Reshaping a nanobody against a Spirosoma DUF4279 protein

A glutamate in one strand of the target meets two arginines of the starting nanobody, at a site that mixes acidic and hydrophobic side chains. The target is a DUF4279 domain-containing protein from Spirosoma, possibly just one domain of it. All structures and binding effects here come from evaluating computer-built interfaces, and none is measured.

Target sequence: MKREICYLNTDLNLIAPYDLAPLAQALVAHGVLFSLYVGPYQNGLWSATFETSGSSSEPDLTIGVMLMAIDGLDEPSRKLWAACTRREFDIGYECGDEPRVFSQHLSTTILARIAGVGARVVLTLYAANPHSGSKLDEK

Starting nanobody: QVQLQESGGGLVQPGGSLRLSCAASGFTSSILAMRWYRQAPGEEREFVAFILWSTGKTNYADSVKGRFTISRDNGKNTLYLQMNSLKPEDTAVYFCVARLEDKRLSWGQGTQVTVSS

Predicted complex (target, then binder):
């Protein structure tokens, strides 16, 4: 049975030269984002990783929900956001044997909002394991 | 690697209750968060409940809030979903999912929940 490429989720990743706990608390304040990690990173930097609790099957909608949390930051938190050295939406897929060609679209509205908050998009593709199935594994 | 095994599904009448379990085994120290999803035939997968593994902080889909409770057992690496006041629209296959350190997800096989009179 052939395994199909599977959208995993989208992470919001931040890197900063300062403790990200205050910004993380502001980002999670409305219950839309959840912090998976907030803490030290290499070389004196700090990192934070967030996901939504509920995800759709596509990154456009997930990023839209994340952008609502970012748009809701107050002025002090918005300054902390702007001072991050890395701001990215990291879209994750587990690759499979099918389809031979896979296409995923982000809407022009979402792309403009991503750029407007000074974030980049990352695609993280995990190669298929010959001995494991898709995201919903052929159970 | 992390392996997940669901149990506790079945047939129940409207208004009834079920408790789903999800046993995690393997390299469970890599788990950052766990979720329940559900999927009815011909429909998209739907988020149900979320728990941060380290703190126990939770969140729920609006459609189940107040009726379902996600929890974990620290000593057993087991995730639970207590489902109360069940409705026919809760009928679906329920999956547990672990989010791991390396952005990977591990999915269980699913357990069927059927709510009908």
């Amino acid at each position: 049975m052939k395994r199909e490429i599977c959208y995993l989720n989208t992470d919001l990743n931040l890197i900063a030269p300062y403790d990200l706990a205050p910004l993380a608390q502001a980002l999670v304040a409305h219950g839309v984002l959840f912090s998976l990690y907030v803490g030290p990173y290499q070389n004196g930097l700090w990192s934070a990783t967030f996901e939504t609790s509920g995800s759709s099957s596509e990154p456009d909608l997930t990023i839209g929900v994340m952008l609502m949390a970012i748009d809701g930051l107050d002025e002090p938190s918005r300054k902390l956001w702007a001072a991050c050295t890395r701001r990215e939406f990291d879209i994750g897929y587990e690759c499979g044997d099918e389809p031979r060609v896979f296409s995923q679209h982000l809407s022009t509205t979402i792309l403009a909002r991503i750029a407007g908050v000074g974030a980049r998009v990352v695609l993280t593709l995990y190669a298929a394991n010959p001995h494991s199935g898709s995201k919903l594994d052929e159970k | 690697q992390v392996q997940l095994q669901e149990s506790g599904g079945g047939l129940v009448q409207p208004g009834g209750s079920l408790r789903l379990s999800c046993a995690a085994s393997g390299f469970t120290s890599s788990i950052l968060a766990m979720r329940w999803y559900r999927q009815a035939p011909g429909e998209e997968r739907e988020f149900v409940a979320f728990i941060l593994w380290s703190t126990g902080k939770t969140n729920y889909a609006d459609s189940v809030k107040g009726r379902f409770t996600i929890s974990r057992d620290n000593g057993k690496n087991t995730l639970y979903l207590q489902m109360n006041s069940l409705k026919p629209e809760d009928t679906a296959v329920y999956f547990c999912v672990a989010r791991l350190e390396d952005k990977r997800l591990s999915w269980g096989q699913g357990t069927q929940v059927t709510v009908s009179s």

Residues are numbered sequentially along each chain, without an antibody numbering scheme. The glutamate is Glu51, and it forms salt bridges with the binder's Arg35 in CDR1 and Arg99 in CDR3. The binder's Arg99 also pairs with target Asp11, and its Lys103 with target Asp11 and Asp90. CDR2 covers the target's Phe34 and its loop around Ser53. Each variant is made from the best design so far, the incumbent, and compared with it.

The first variant combines F50Y, R99H and K103W, and the calculation strongly disfavors it. No reliable pose emerges, so only the old contacts can be read. The binder's Phe50 lay against target Phe34 and Ser53, while its Arg99 and Lys103 brought positive charge to the acidic residues. Histidine is shorter and mostly neutral and tryptophan is uncharged, so lost salt bridges are a plausible cause.

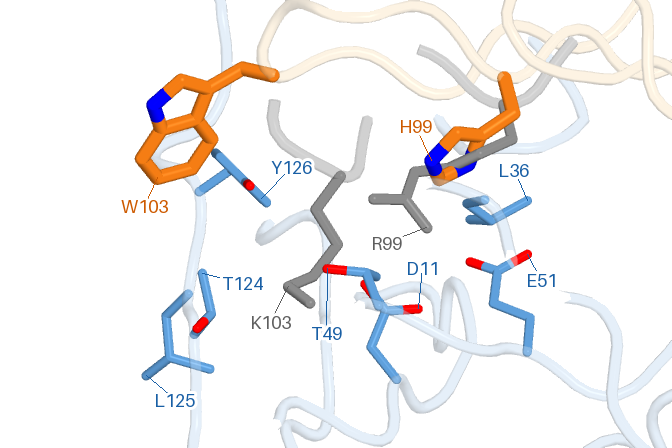
K103W and R99H laid onto the earlier pose near target Asp11, Glu51 and Tyr126, with old side chains gray, new ones orange and target residues blue. The close-ups each come from a single predicted structure, whose polar contacts are dashed; the text counts only contacts that most of the models share.

With L52I, K57Y and K103R, predicted binding is reduced. In CDR2, Leu52 touched target Leu36 and Lys57 touched target Phe34. Arginine preserves the charge at binder position 103, yet the model finds no dependable pose, leaving the cause open. The starting design stays in place.

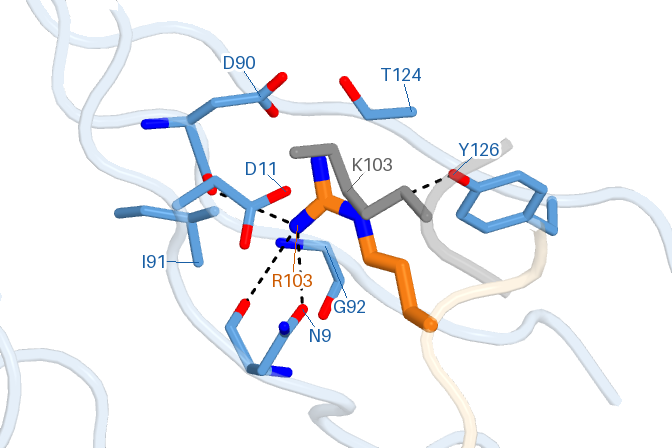
K103R near target Asp11, Asp90 and Tyr126.

T58Q and D102I come next, and the modelled interface improves. Binder residue 58 only grazes target Phe34 before and after, and residue 102 keeps its backbone hydrogen bond to target Tyr126. The pose shifts: the binder's Leu52 now reaches target Phe34 too, while its Lys103 gives up its salt bridges and bonds to target Tyr126 through the backbone. Removing a negative charge near an acidic surface may help, though neither change is tested alone. This variant becomes the incumbent.

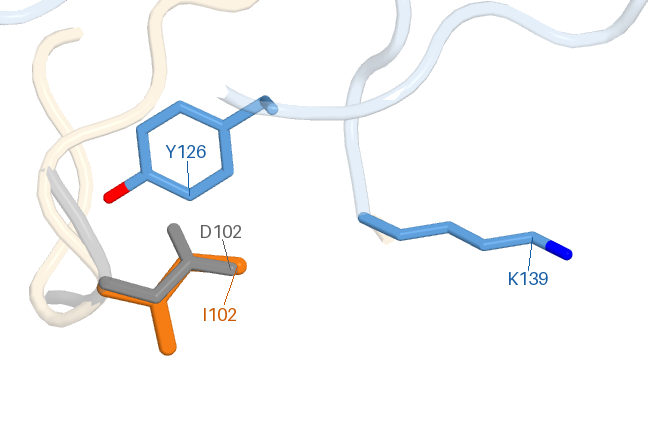
D102I near target Tyr126 and Lys139.

Together, K57S, I102G and K103G are predicted to be harmful. The binder's Ser57 still touches target Phe34, and its Gly103 keeps the backbone bond to target Tyr126. However, Gly102 has no lasting contact, and the packing on target Asp90 disappears with the lysine. Adjacent glycines may also leave CDR3 too flexible.

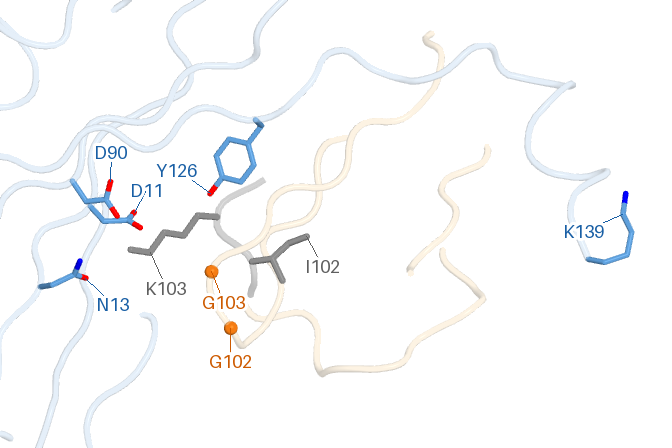
K103G and I102G near target Asp11, Asp90 and Tyr126.

Pairing L52F with L105F makes the modelled interface deteriorate sharply. The binder's Phe52 retains target Phe34 and Leu36, and its Phe105 in CDR3 extends from target Leu8 to Asn9 and Tyr126. But the pose moves, and the binder's Arg35 loses its hydrogen bonds to the backbone of target Thr52 and Ser53. Added packing in one place apparently fails to repay the loss in another.

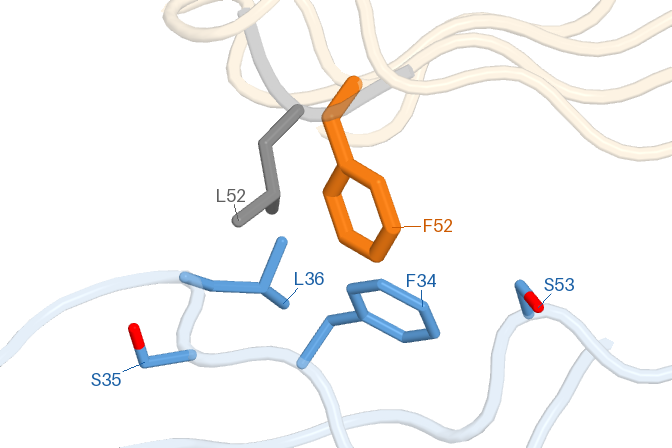
L52F near target Phe34, Leu36 and Ser53.

The combination L32W, R99N and K103W greatly reduces predicted binding, and no trustworthy pose is found. Leu32 in CDR1 rested on target Leu36, where tryptophan would need much more room. Asparagine at binder position 99 cannot reproduce the salt bridges to target Asp11 and Glu51, which may be the greater problem.

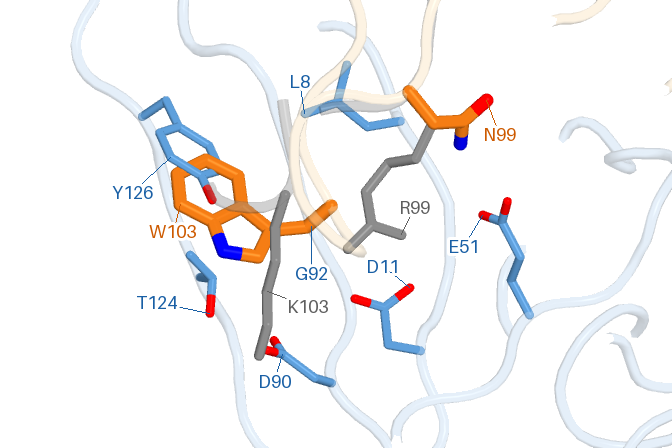
K103W and R99N laid onto the earlier pose near target Asp11, Glu51 and Asp90.

A variant with L32H, F50I and I102Y is heavily disfavored. The binder's His32 moves from target Leu36 to target Tyr37, its Tyr102 lies on target Tyr41, and its Ile50 keeps target Phe34 but loses Ser53. New salt bridges form elsewhere, while the binder's Arg35 and framework Phe47 lose contacts with the target's Ser53 loop. The nanobody seems to have slid into a poorer fit.

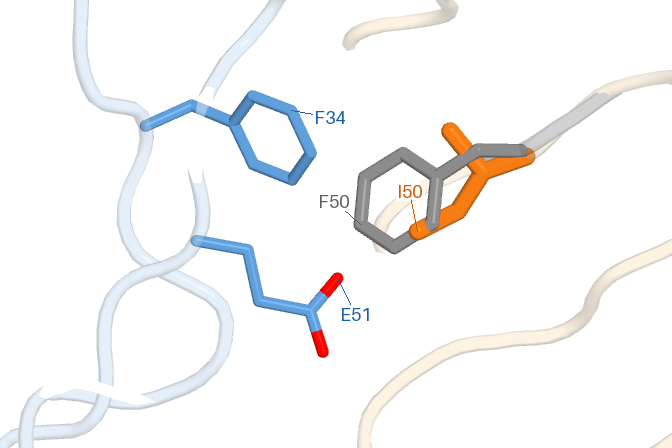
F50I near target Phe34 and Glu51, with the old binder laid onto the new pose.

L52F, L105W and S106V are predicted to be very harmful as a set. The binder's Trp105 spans target Leu8, Asn9 and Tyr126, its Phe52 keeps the leucine's partners, and residue 106 makes no stable contact in either form. Both Arg35 and Asn59 of the binder lose hydrogen bonds to target Ser53. As in the earlier L52F variant, bulkier side chains accompany a loosened grip on that loop, but either position could be responsible.

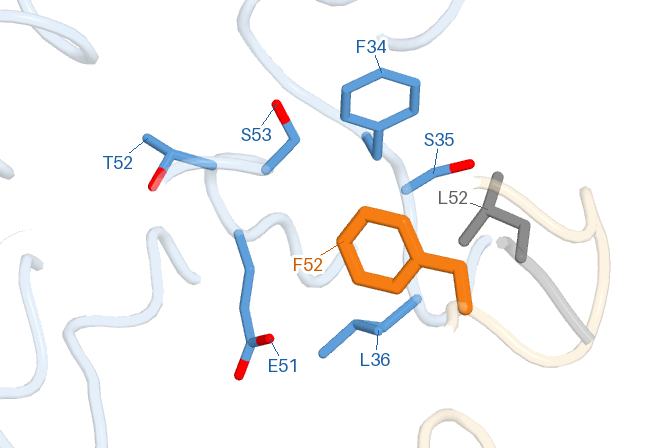
L52F near target Phe34, Leu36 and Ser53.

Predicted binding falls steeply with L32T, L52Y and I102F. The model cannot place this variant with confidence. Both leucines packed on target Leu36, and a small polar threonine and a large tyrosine may suit that hydrophobic patch poorly. The effect of Phe102 in CDR3 is unknown.

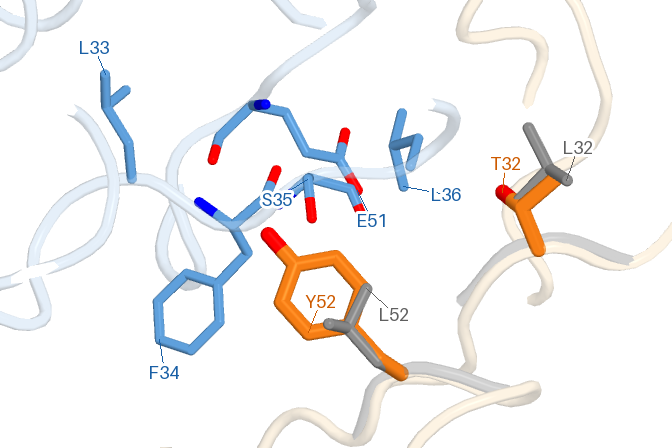
L52Y and L32T laid onto the earlier pose near target Phe34 and Leu36.

The calculation favors S54D, K103P and L105Y. The binder's Tyr105 keeps the leucine's contact with target Leu8, adds packing on Asn9, and hydrogen bonds to target Asn9 and Glu51. Its hydroxyl offers polar chemistry that the phenylalanine tried earlier lacks, a plausible advantage, though the accompanying changes differ. Neither Asp54 in CDR2 nor Pro103 holds a steady contact, but in the shifted pose the binder's Arg104 forms salt bridges with target Asp11 and Asp90. All three changes carry forward.

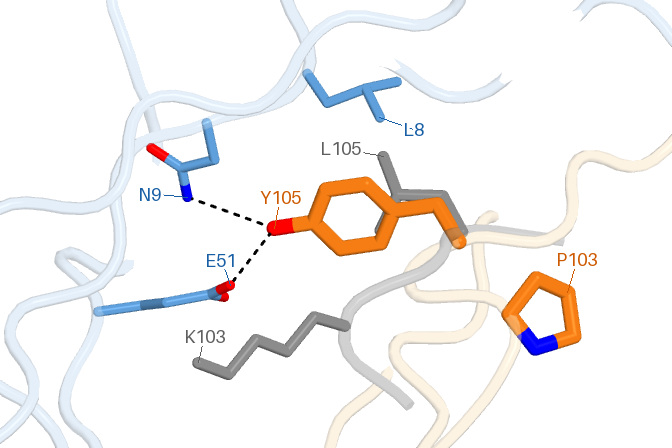
K103P and L105Y near target Leu8, Asn9 and Glu51, with the old binder laid onto the new pose.

L32A with R99I leaves predicted binding much reduced. Both new side chains still touch target Leu36, but isoleucine cannot form the salt bridges to target Asp11 and Glu51. The pose shifts, and the binder's Arg35 and Phe47 lose contacts with target Ser53. Hydrophobic packing seems a poor substitute for charge at binder position 99.

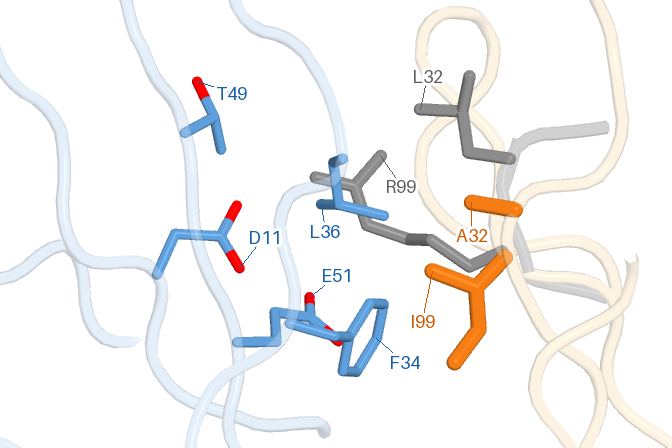
R99I and L32A near target Asp11, Leu36 and Glu51.

Under N59S, R99H and R104T, the modelled interface deteriorates badly and its pose is uncertain. The binder's Asn59 hydrogen bonded to target Ser53, and its two arginines between them paired with target Asp11, Glu51 and Asp90. Removing both probably leaves those acids short of partners.

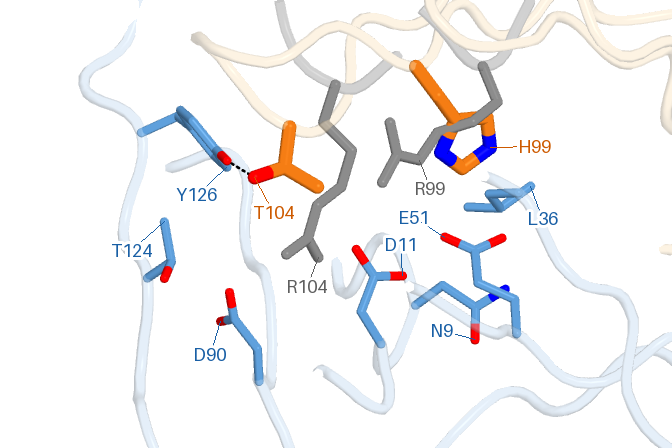
R104T and R99H near target Asp11, Glu51 and Asp90.

The changes F50T, L52V and R104L are strongly disfavored. The binder's Val52 still meets target Phe34, but its Thr50 hardly reaches that ring and loses target Ser53. Leu104 keeps the packing on target Tyr126 without the arginine's salt bridges. As the pose moves, the binder's Arg35 again loses its bonds to the target loop backbone. Smaller CDR2 side chains, lost charge or both could account for the result.

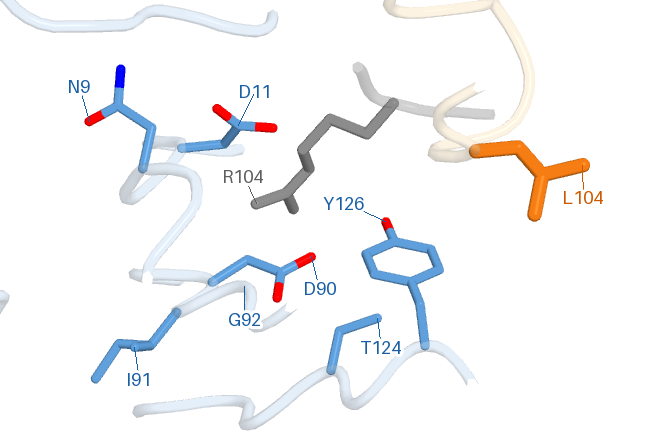
R104L near target Asp11, Asp90 and Tyr126.

With K57T, I102M and P103I, predicted binding is improved. The binder's Thr57 stays on target Phe34, and its Met102 only brushes target Tyr126. Where proline made no lasting contact, Ile103 packs on target Leu8, Asn9, Asp11, Asp90 and Gly92. The binder's Arg104 loses its salt bridges in the new pose, which suggests that filling this spot with a branched hydrophobic side chain can outweigh them. This variant is the new incumbent.

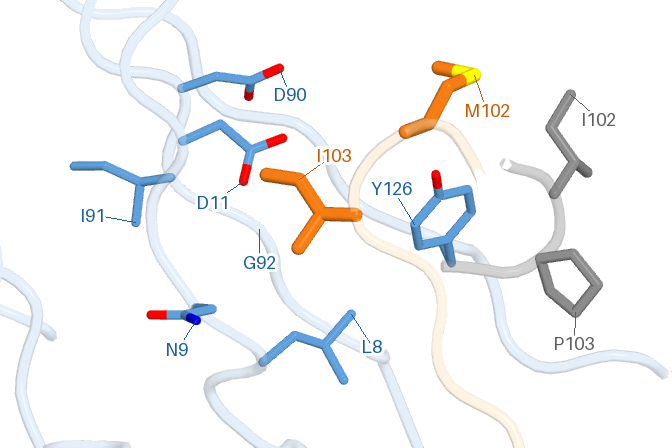
P103I and I102M near target Leu8, Asn9, Asp11, Asp90 and Gly92, with the old binder laid onto the new pose.

M102V and I103H together are predicted to do substantial harm. The binder's Val102 packs on target Tyr126 and bonds to it through the backbone, while its His103 hydrogen bonds to Tyr126 and to the backbone of target Asp90. Residue 103 no longer packs on target Asp11 or Asp90, and the binder's Tyr105 loses target Leu8. The polar ring may fit less well than isoleucine, but these contacts do not explain so large a drop.

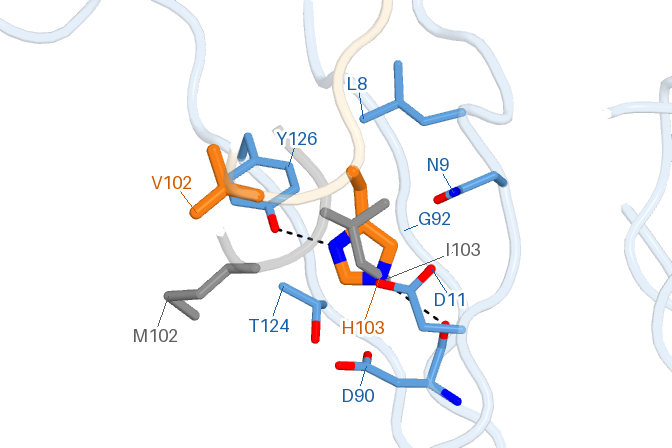
I103H and M102V near target Leu8, Asp90 and Tyr126.

The best design overall carries S54D, K57T, T58Q, D102M, K103I and L105Y relative to the start. Its predicted binding is greatly improved, and its interface is modelled with confidence.

Final nanobody: QVQLQESGGGLVQPGGSLRLSCAASGFTSSILAMRWYRQAPGEEREFVAFILWDTGTQNYADSVKGRFTISRDNGKNTLYLQMNSLKPEDTAVYFCVARLEMIRYSWGQGTQVTVSS

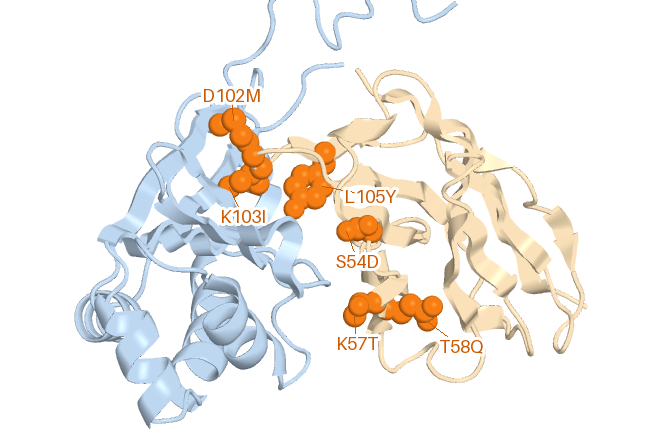
The whole final complex, with the target pale blue, the binder pale orange and side chains that differ from the start shown as orange spheres.

For this target, the predictions favor keeping the binder's Arg35 and Arg99 against target Glu51, with Arg99 also reaching Asp11. They favor Phe47, Phe50 and Asn59 on the binder against the target's Ser53 loop, and medium-sized hydrophobic side chains, Leu32 and Leu52, over target Leu36 and Phe34. In CDR3, they prefer isoleucine at 103 to pack between target Leu8 and Asp90, and tyrosine at 105 to combine packing with hydrogen bonds to target Asn9 and Glu51.

The calculations argue against replacing Arg99 or Phe50, putting aromatic rings at binder positions 52 or 103, and accepting new contacts at the cost of Arg35's hydrogen bonds to the target loop. Since every variant combines several changes, these preferences remain inferences about each position.